Interviewer: The target is a SpoVG family protein from Candidatus Saccharibacteria: MTVSEVNITPVKPTDGLVAFANCVIDGQLYVGSLGVHQLLNGTGYRITYPTKRIGSRQLNYFHPVTKEAGKLIEQAVVAKCIELFERSDEQYDRHSKTTHTRT

The starting minibinder is: QSQEELARSKLSSKNWSKLMQFVNYKRRKYRGAKGLEIELEYDPIQDLIIVILIADGEERPYLVSPDAPLDGFFNQ

Backbone model:
Amino acid sequence: MTVSEVNITPVKPTDGLVAFANCVIDGQLYVGSLGVHQLLNGTGYRITYPTKRIGSRQLNYFHPVTKEAGKLIEQAVVAKCIELFERSDEQYDRHSKTTHTRT
Amino acid sequence: QSQEELARSKLSSKNWSKLMQFVNYKRRKYRGAKGLEIELEYDPIQDLIIVILIADGEERPYLVSPDAPLDGFFNQ
């Protein structure tokens, strides 16, 4: 299984949610509305799959059915998230340093 | 076996107690909210516990790893 075209949409952090993600599976299936969350009890990011609430039930629109598939999707999304946040921090640091002398 | 019982089975007694302290803290924080419910689920594919806070027509998921201590989240 190949995960490609990973796109990360950052949001204002709320209750651990920091971004949404979308990607393409095997170059053929677009999947979106993945939530990217910080863990309550650790470092790093995990993902949620989109759900619909019907009454008191929460039902998935889609989800992986094997641990291998879940790991591949999560690894691709989290890697892109780390890349984006580090680049964003670097650009922010450069803008701050542009107004002040770098030391 | 309910989703809560399954989630509990993945945690040590200490970590379960800490998770319940977090849940009780959220119940107090959101007292008076419309339709306040807190659900626990375990996702075996991701090996994750998901705490879902439902209040005022909104859902707030919190993700918990069963493999790490639940030590520092009471003030979040």

Where do they meet?

Designer: The binder's third strand lies along target His37 to Asn41, and a binder loop reaches target Pro64 to Lys67. Target Asp15, Arg46 and Arg53 supply charges. All structures and binding effects here are computed, with none measured. Each candidate is compared with the reference, the best design so far.

Interviewer: Binder Glu59 forms a salt bridge with target Arg53 and a hydrogen bond with Gln58. What does Glu59→Asn do?

Designer: It ranks worse. Asparagine keeps the bond to Gln58 but loses Arg53, probably because it is shorter and uncharged.

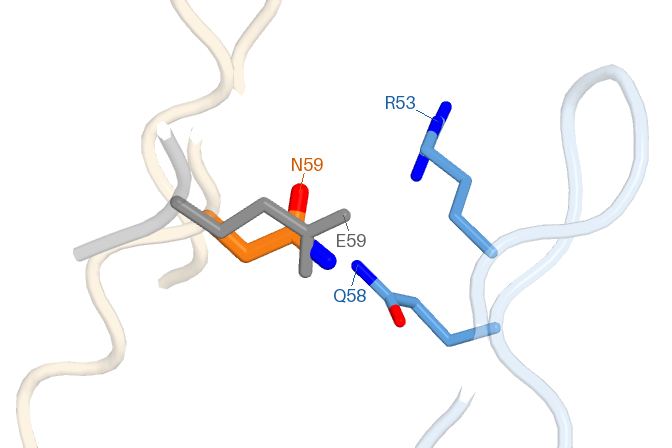
Glu59→Asn beside target Arg53 and Gln58, with the old side chain gray, the new one orange and target residues blue. Throughout, dashed lines are the polar contacts of just the one model drawn; the discussion ignores those that don't recur across predictions.

Interviewer: In the binder loop, Ile45 rests against target Pro64, Thr66 and Lys67. What about Ile45→Ala?

Designer: Predicted affinity falls sharply, and no reliable pose emerges. A methyl group presumably cannot cover the surface that isoleucine does.

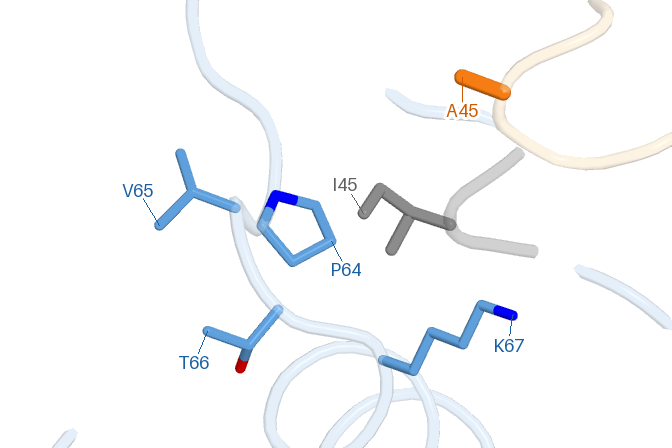
Ile45→Ala laid onto the earlier pose, with target Pro64 to Lys67.

Interviewer: On the third strand, Tyr62 hydrogen-bonds to target Asp15 and lies against it and Leu40. And Tyr62→Gly?

Designer: A large predicted loss, with the binder's placement uncertain. Glycine removes both ring and hydroxyl, and may loosen the strand.

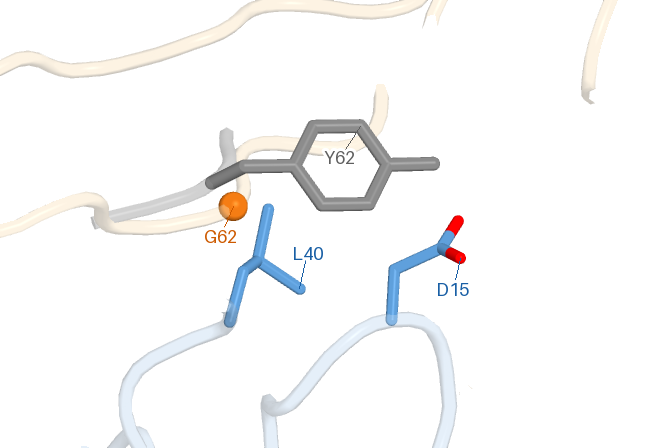
Tyr62→Gly near target Asp15 and Leu40.

Interviewer: Suppose Ile45→Asp, by target Pro64, comes together with Glu59→Gln, by target Arg53.

Designer: That candidate ranks far worse and has no dependable pose. A charge replaces a hydrophobic contact while a salt-bridging charge disappears, so either swap could be responsible.

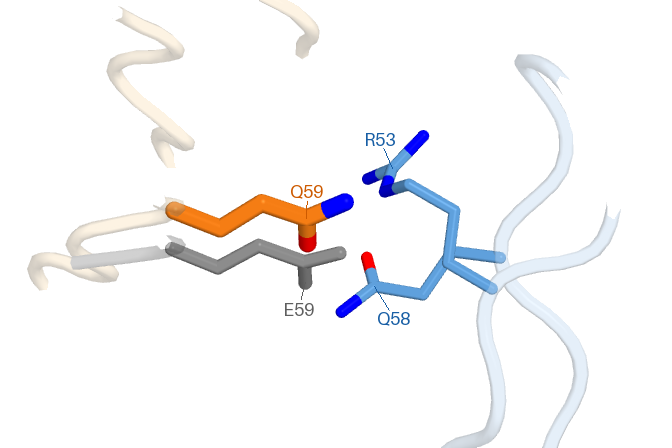
Glu59→Gln laid onto the earlier pose, with target Arg53 and Gln58.

Interviewer: Leu48, on the binder's second strand, leans on target Arg46. How does Leu48→Gln fare?

Designer: The predicted effect is strongly negative, and the pose is unresolved. Arginine's stalk offers nonpolar surface, which likely suits leucine better than an amide.

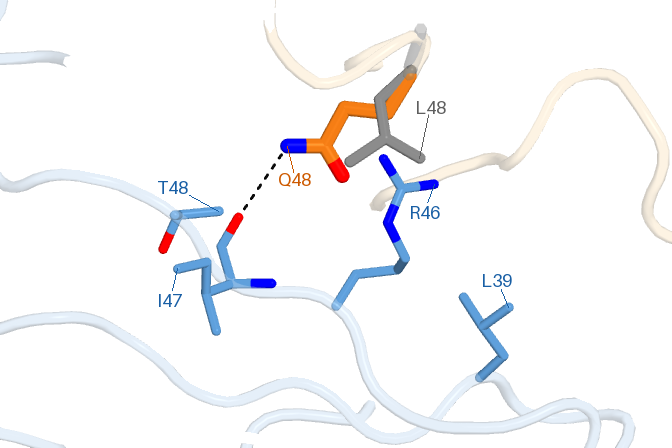
Leu48→Gln with target Leu39, Arg46, Ile47 and Thr48.

Interviewer: What if Tyr62→Glu replaces the ring beside target Asp15 and Leu40?

Designer: The modelled interaction gets much weaker, again without a trustworthy pose. Glutamate may repel Asp15, though the glycine result suggests that losing tyrosine is costly in itself.

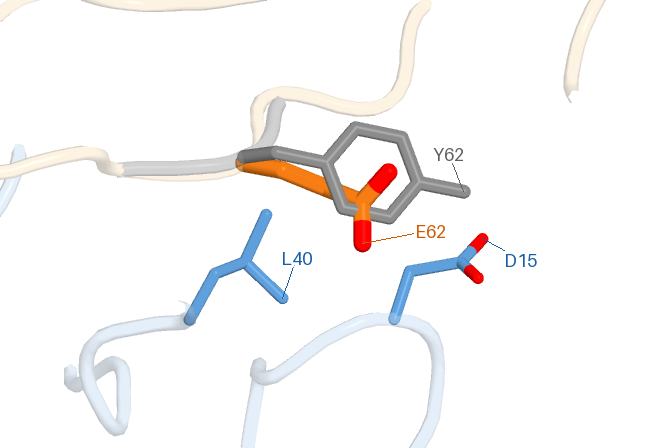
Tyr62→Glu near target Asp15 and Leu40.

Interviewer: Its neighbour Pro61 touches target His37. What happens with Pro61→Leu?

Designer: Predicted affinity rises, and this becomes the reference. Leucine reaches target Thr48 as well as His37, while target Arg53 trades binder Glu59 for Glu37 as a partner. The longer hydrophobic side chain plausibly helps, as may a backbone better suited to a strand.

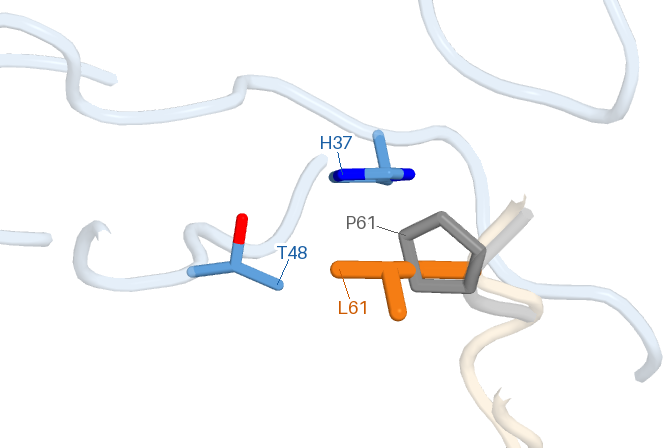
Pro61→Leu with target His37 and Thr48.

Interviewer: Take Ile45→Gln, at the contact with target Pro64, Thr66 and Lys67.

Designer: It ranks far worse. Glutamine holds only Lys67, and the backbone bond from binder Gln46 to target Arg46 goes too. A polar group seems a poor anchor for this loop.

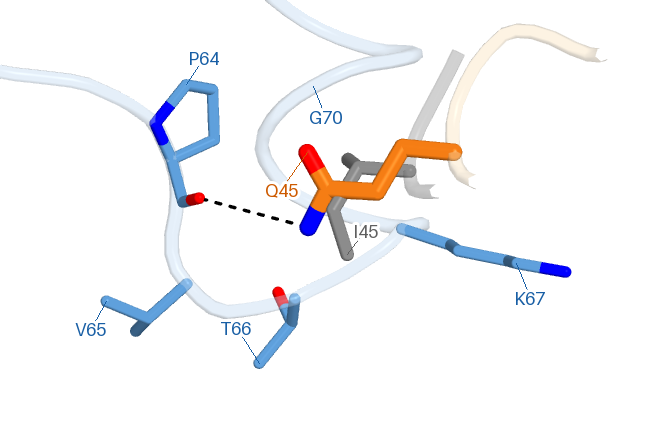
Ile45→Gln with target Pro64 to Lys67 and Gly70.

Interviewer: Binder Gln46 makes that backbone bond, and also bonds to target Glu74 and the backbone of Ile47. What of Gln46→Gly?

Designer: The ranking is essentially unchanged, so the reference stays. Glycine keeps the bond to target Arg46, and binder Tyr62 regains contact with target Leu40. The glutamine side chain appears dispensable.

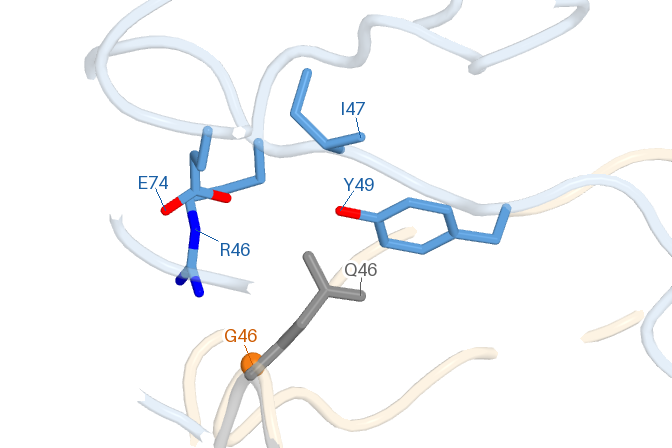
Gln46→Gly with target Arg46, Ile47, Tyr49 and Glu74.

Interviewer: Binder Leu63 nestles against target His37, Arg46 and Thr48, and pairs backbones with Leu40. And Leu63→His?

Designer: Predicted affinity drops steeply, and the binder finds no convincing position. A flat, polar ring probably fits this recess badly.

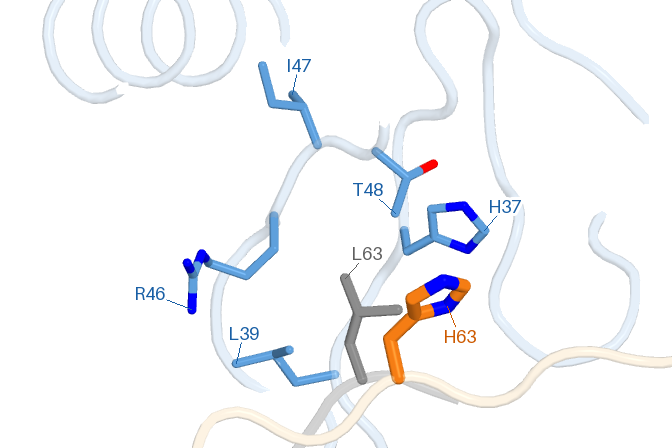
Leu63→His with target His37, Leu39 and Arg46 to Thr48.

Interviewer: Neither Gln21, in the binder's second helix, nor Glu41, on its first strand, steadily touches the target. What about Gln21→Glu with Glu41→Lys?

Designer: A predicted gain, and both are carried forward. Glu21 stays clear of the target, and Lys41 only grazes target Gln58. Binder Glu37 loses its bridge to target Arg53, and Leu61 its side-chain contact with target His37. These contacts don't explain the gain, and neither swap can be credited alone.

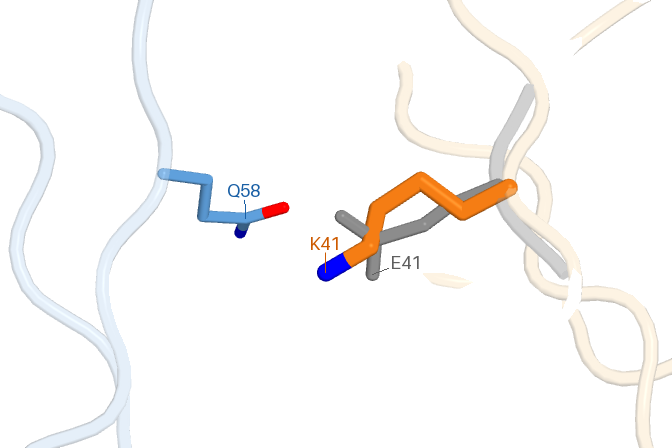
Glu41→Lys near target Gln58.

Interviewer: In the loop after the third strand, Ala68 has a backbone bond to target Asn41. What does Ala68→Val bring?

Designer: The modelled interaction gets stronger, giving a new reference. Valine merely brushes target Leu39, Asn41 and Thr43. Binder Pro69 now bonds to Asn41 as Ser65 and Leu70 let go of it, and binder Gln76 bonds to the backbone of target Leu39. The benefit may come from the tail resettling.

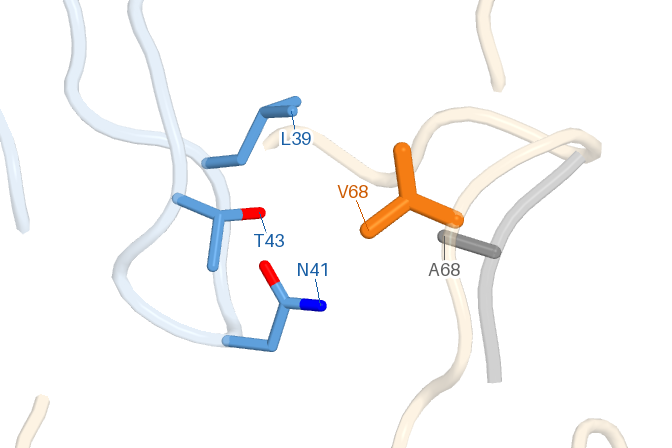
Ala68→Val with target Leu39, Asn41 and Thr43.

Interviewer: Ile45 now sits on target Pro64 and Thr66. How about Ile45→Trp?

Designer: The predicted effect is negative, although tryptophan spreads across target His63 to Thr66. With the smaller and polar replacements also losing, I infer that this patch favors isoleucine's shape as well as its hydrophobicity.

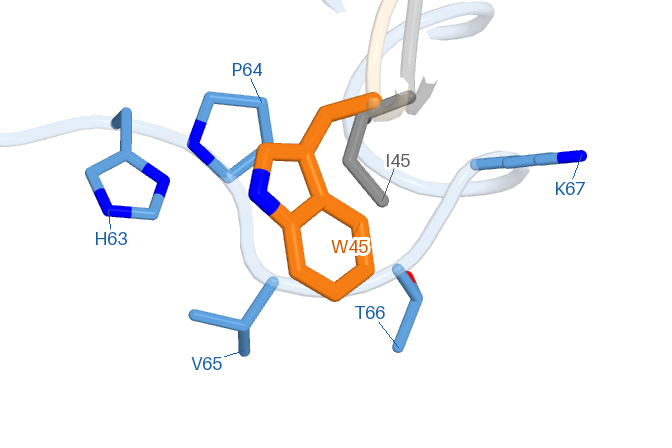
Ile45→Trp with target His63 to Lys67.

Interviewer: Helical Lys26 forms a salt bridge with target Asp15, and Gln46 meets target Arg46, Ile47 and Tyr49. What about Lys26→Glu with Gln46→Arg?

Designer: Together they rank far worse. The new arginine preserves glutamine's contacts, but Glu26 loses Asp15. Binder Leu61 and Gln76 also lose bonds, to target His37 and Leu39 respectively. Charge reversal near Asp15 is a plausible cause, though neither swap is isolated.

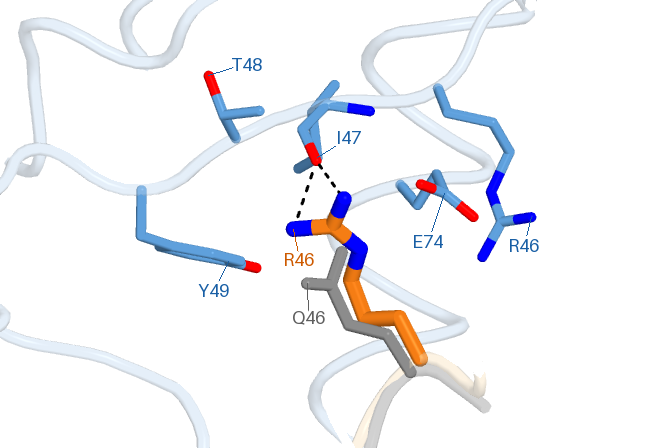
Gln46→Arg with target Arg46 to Tyr49 and Glu74.

Interviewer: And Leu63→Val, in the recess formed by target His37, Arg46 and Thr48?

Designer: Predicted affinity holds about level, and the reference keeps leucine. Valine retains His37 and the backbone pairing with target Leu40, and touches target Leu39 in place of Arg46 and Thr48. Unlike histidine, a smaller aliphatic group seems acceptable.

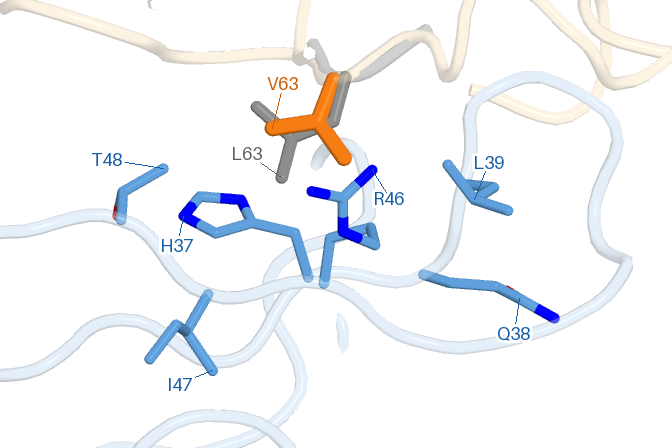
Leu63→Val with target His37 to Leu39 and Arg46 to Thr48.

Interviewer: Ile54, on the second strand, lies against target Arg53. What follows from Ile54→Thr?

Designer: It ranks about the same and isn't adopted. Threonine hardly reaches Arg53, suggesting that this contact contributes little.

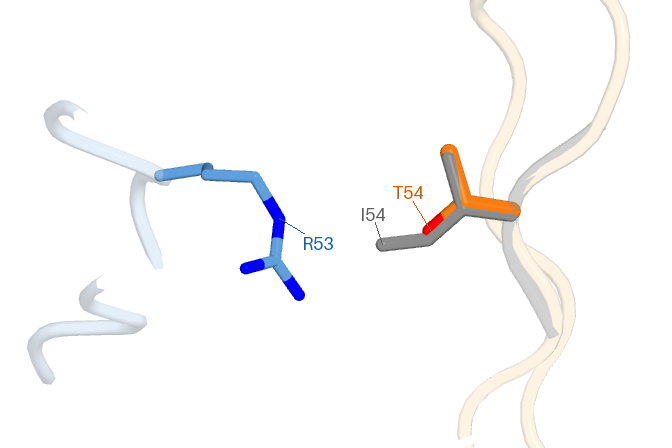
Ile54→Thr beside target Arg53.

Interviewer: Binder Asp47 only skims target Arg46. What about Asp47→Asn?

Designer: A predicted loss. Asparagine skims it too, while the bond to target Asn41 shifts from binder Pro69 to Ser65 and Val68. Weaker attraction to the arginine is possible, but the contacts don't settle it.

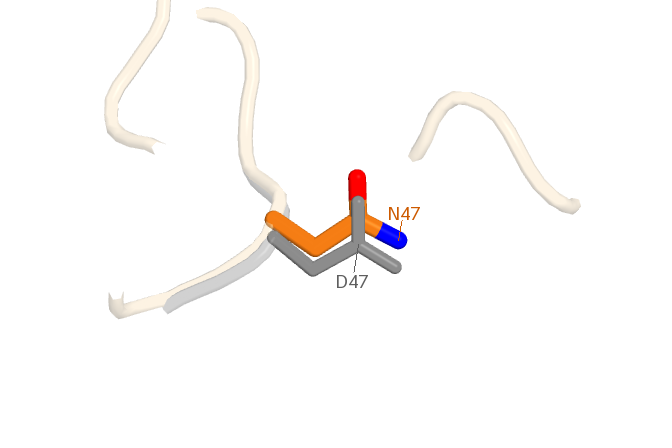
Asp47→Asn, with no target residue close enough to be drawn.

Interviewer: Binder Leu61 has a backbone bond to target His37 and rests on Thr48. And Leu61→Arg?

Designer: The modelled interaction gets far weaker. Arginine gives up both for a hydrogen bond to target Thr51. A long, charged side chain probably cannot settle where leucine does.

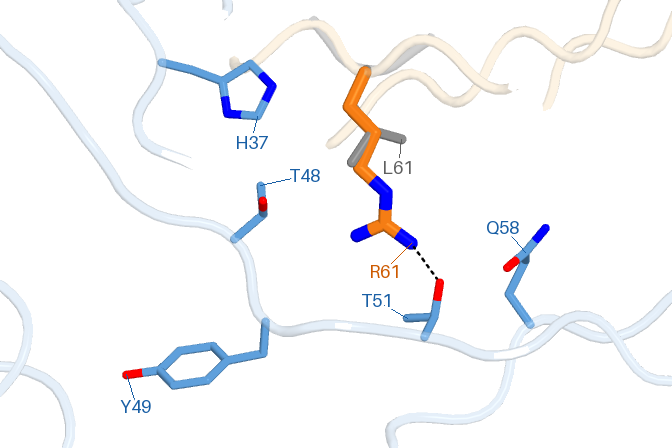
Leu61→Arg with target His37, Thr48, Tyr49, Thr51 and Gln58.

Interviewer: Which design comes out best?

Designer: The one carrying Gln21→Glu, Glu41→Lys, Pro61→Leu and Ala68→Val. It ranks far better than the start, with a confidently predicted interface: QSQEELARSKLSSKNWSKLMEFVNYKRRKYRGAKGLEIELKYDPIQDLIIVILIADGEERLYLVSPDVPLDGFFNQ

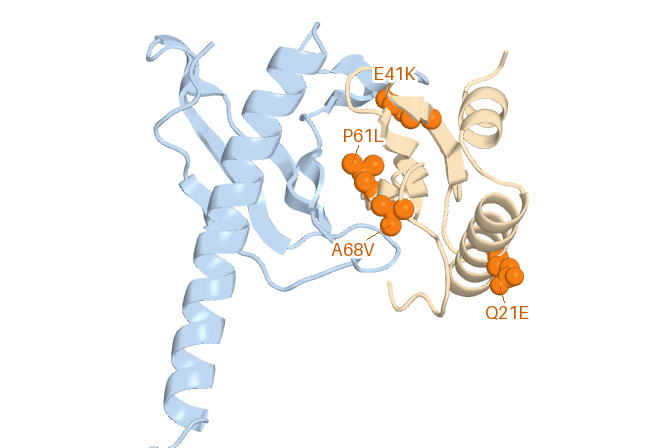
The final complex, with the target pale blue, the binder pale orange and the changed side chains as orange spheres.

Interviewer: So what does this target want from a binder?

Designer: The predictions favor aliphatic side chains at the central contacts: binder Ile45 on target Pro64 and Thr66, Leu48 on target Arg46, Leu61 on target Thr48, and leucine or valine at 63 by target His37, its backbone paired with Leu40. They also favor binder Tyr62 facing target Asp15, Glu59 near target Arg53, Asp47 and Val68. Binder Glu21 and Lys41 are supported only as a pair, and Lys26 only tentatively. Positions 46 and 54 tolerate the smaller residues tried alone. The predictions argue against polar or charged groups at those aliphatic contacts, shrinking or enlarging Ile45, and placing acids opposite target Asp15.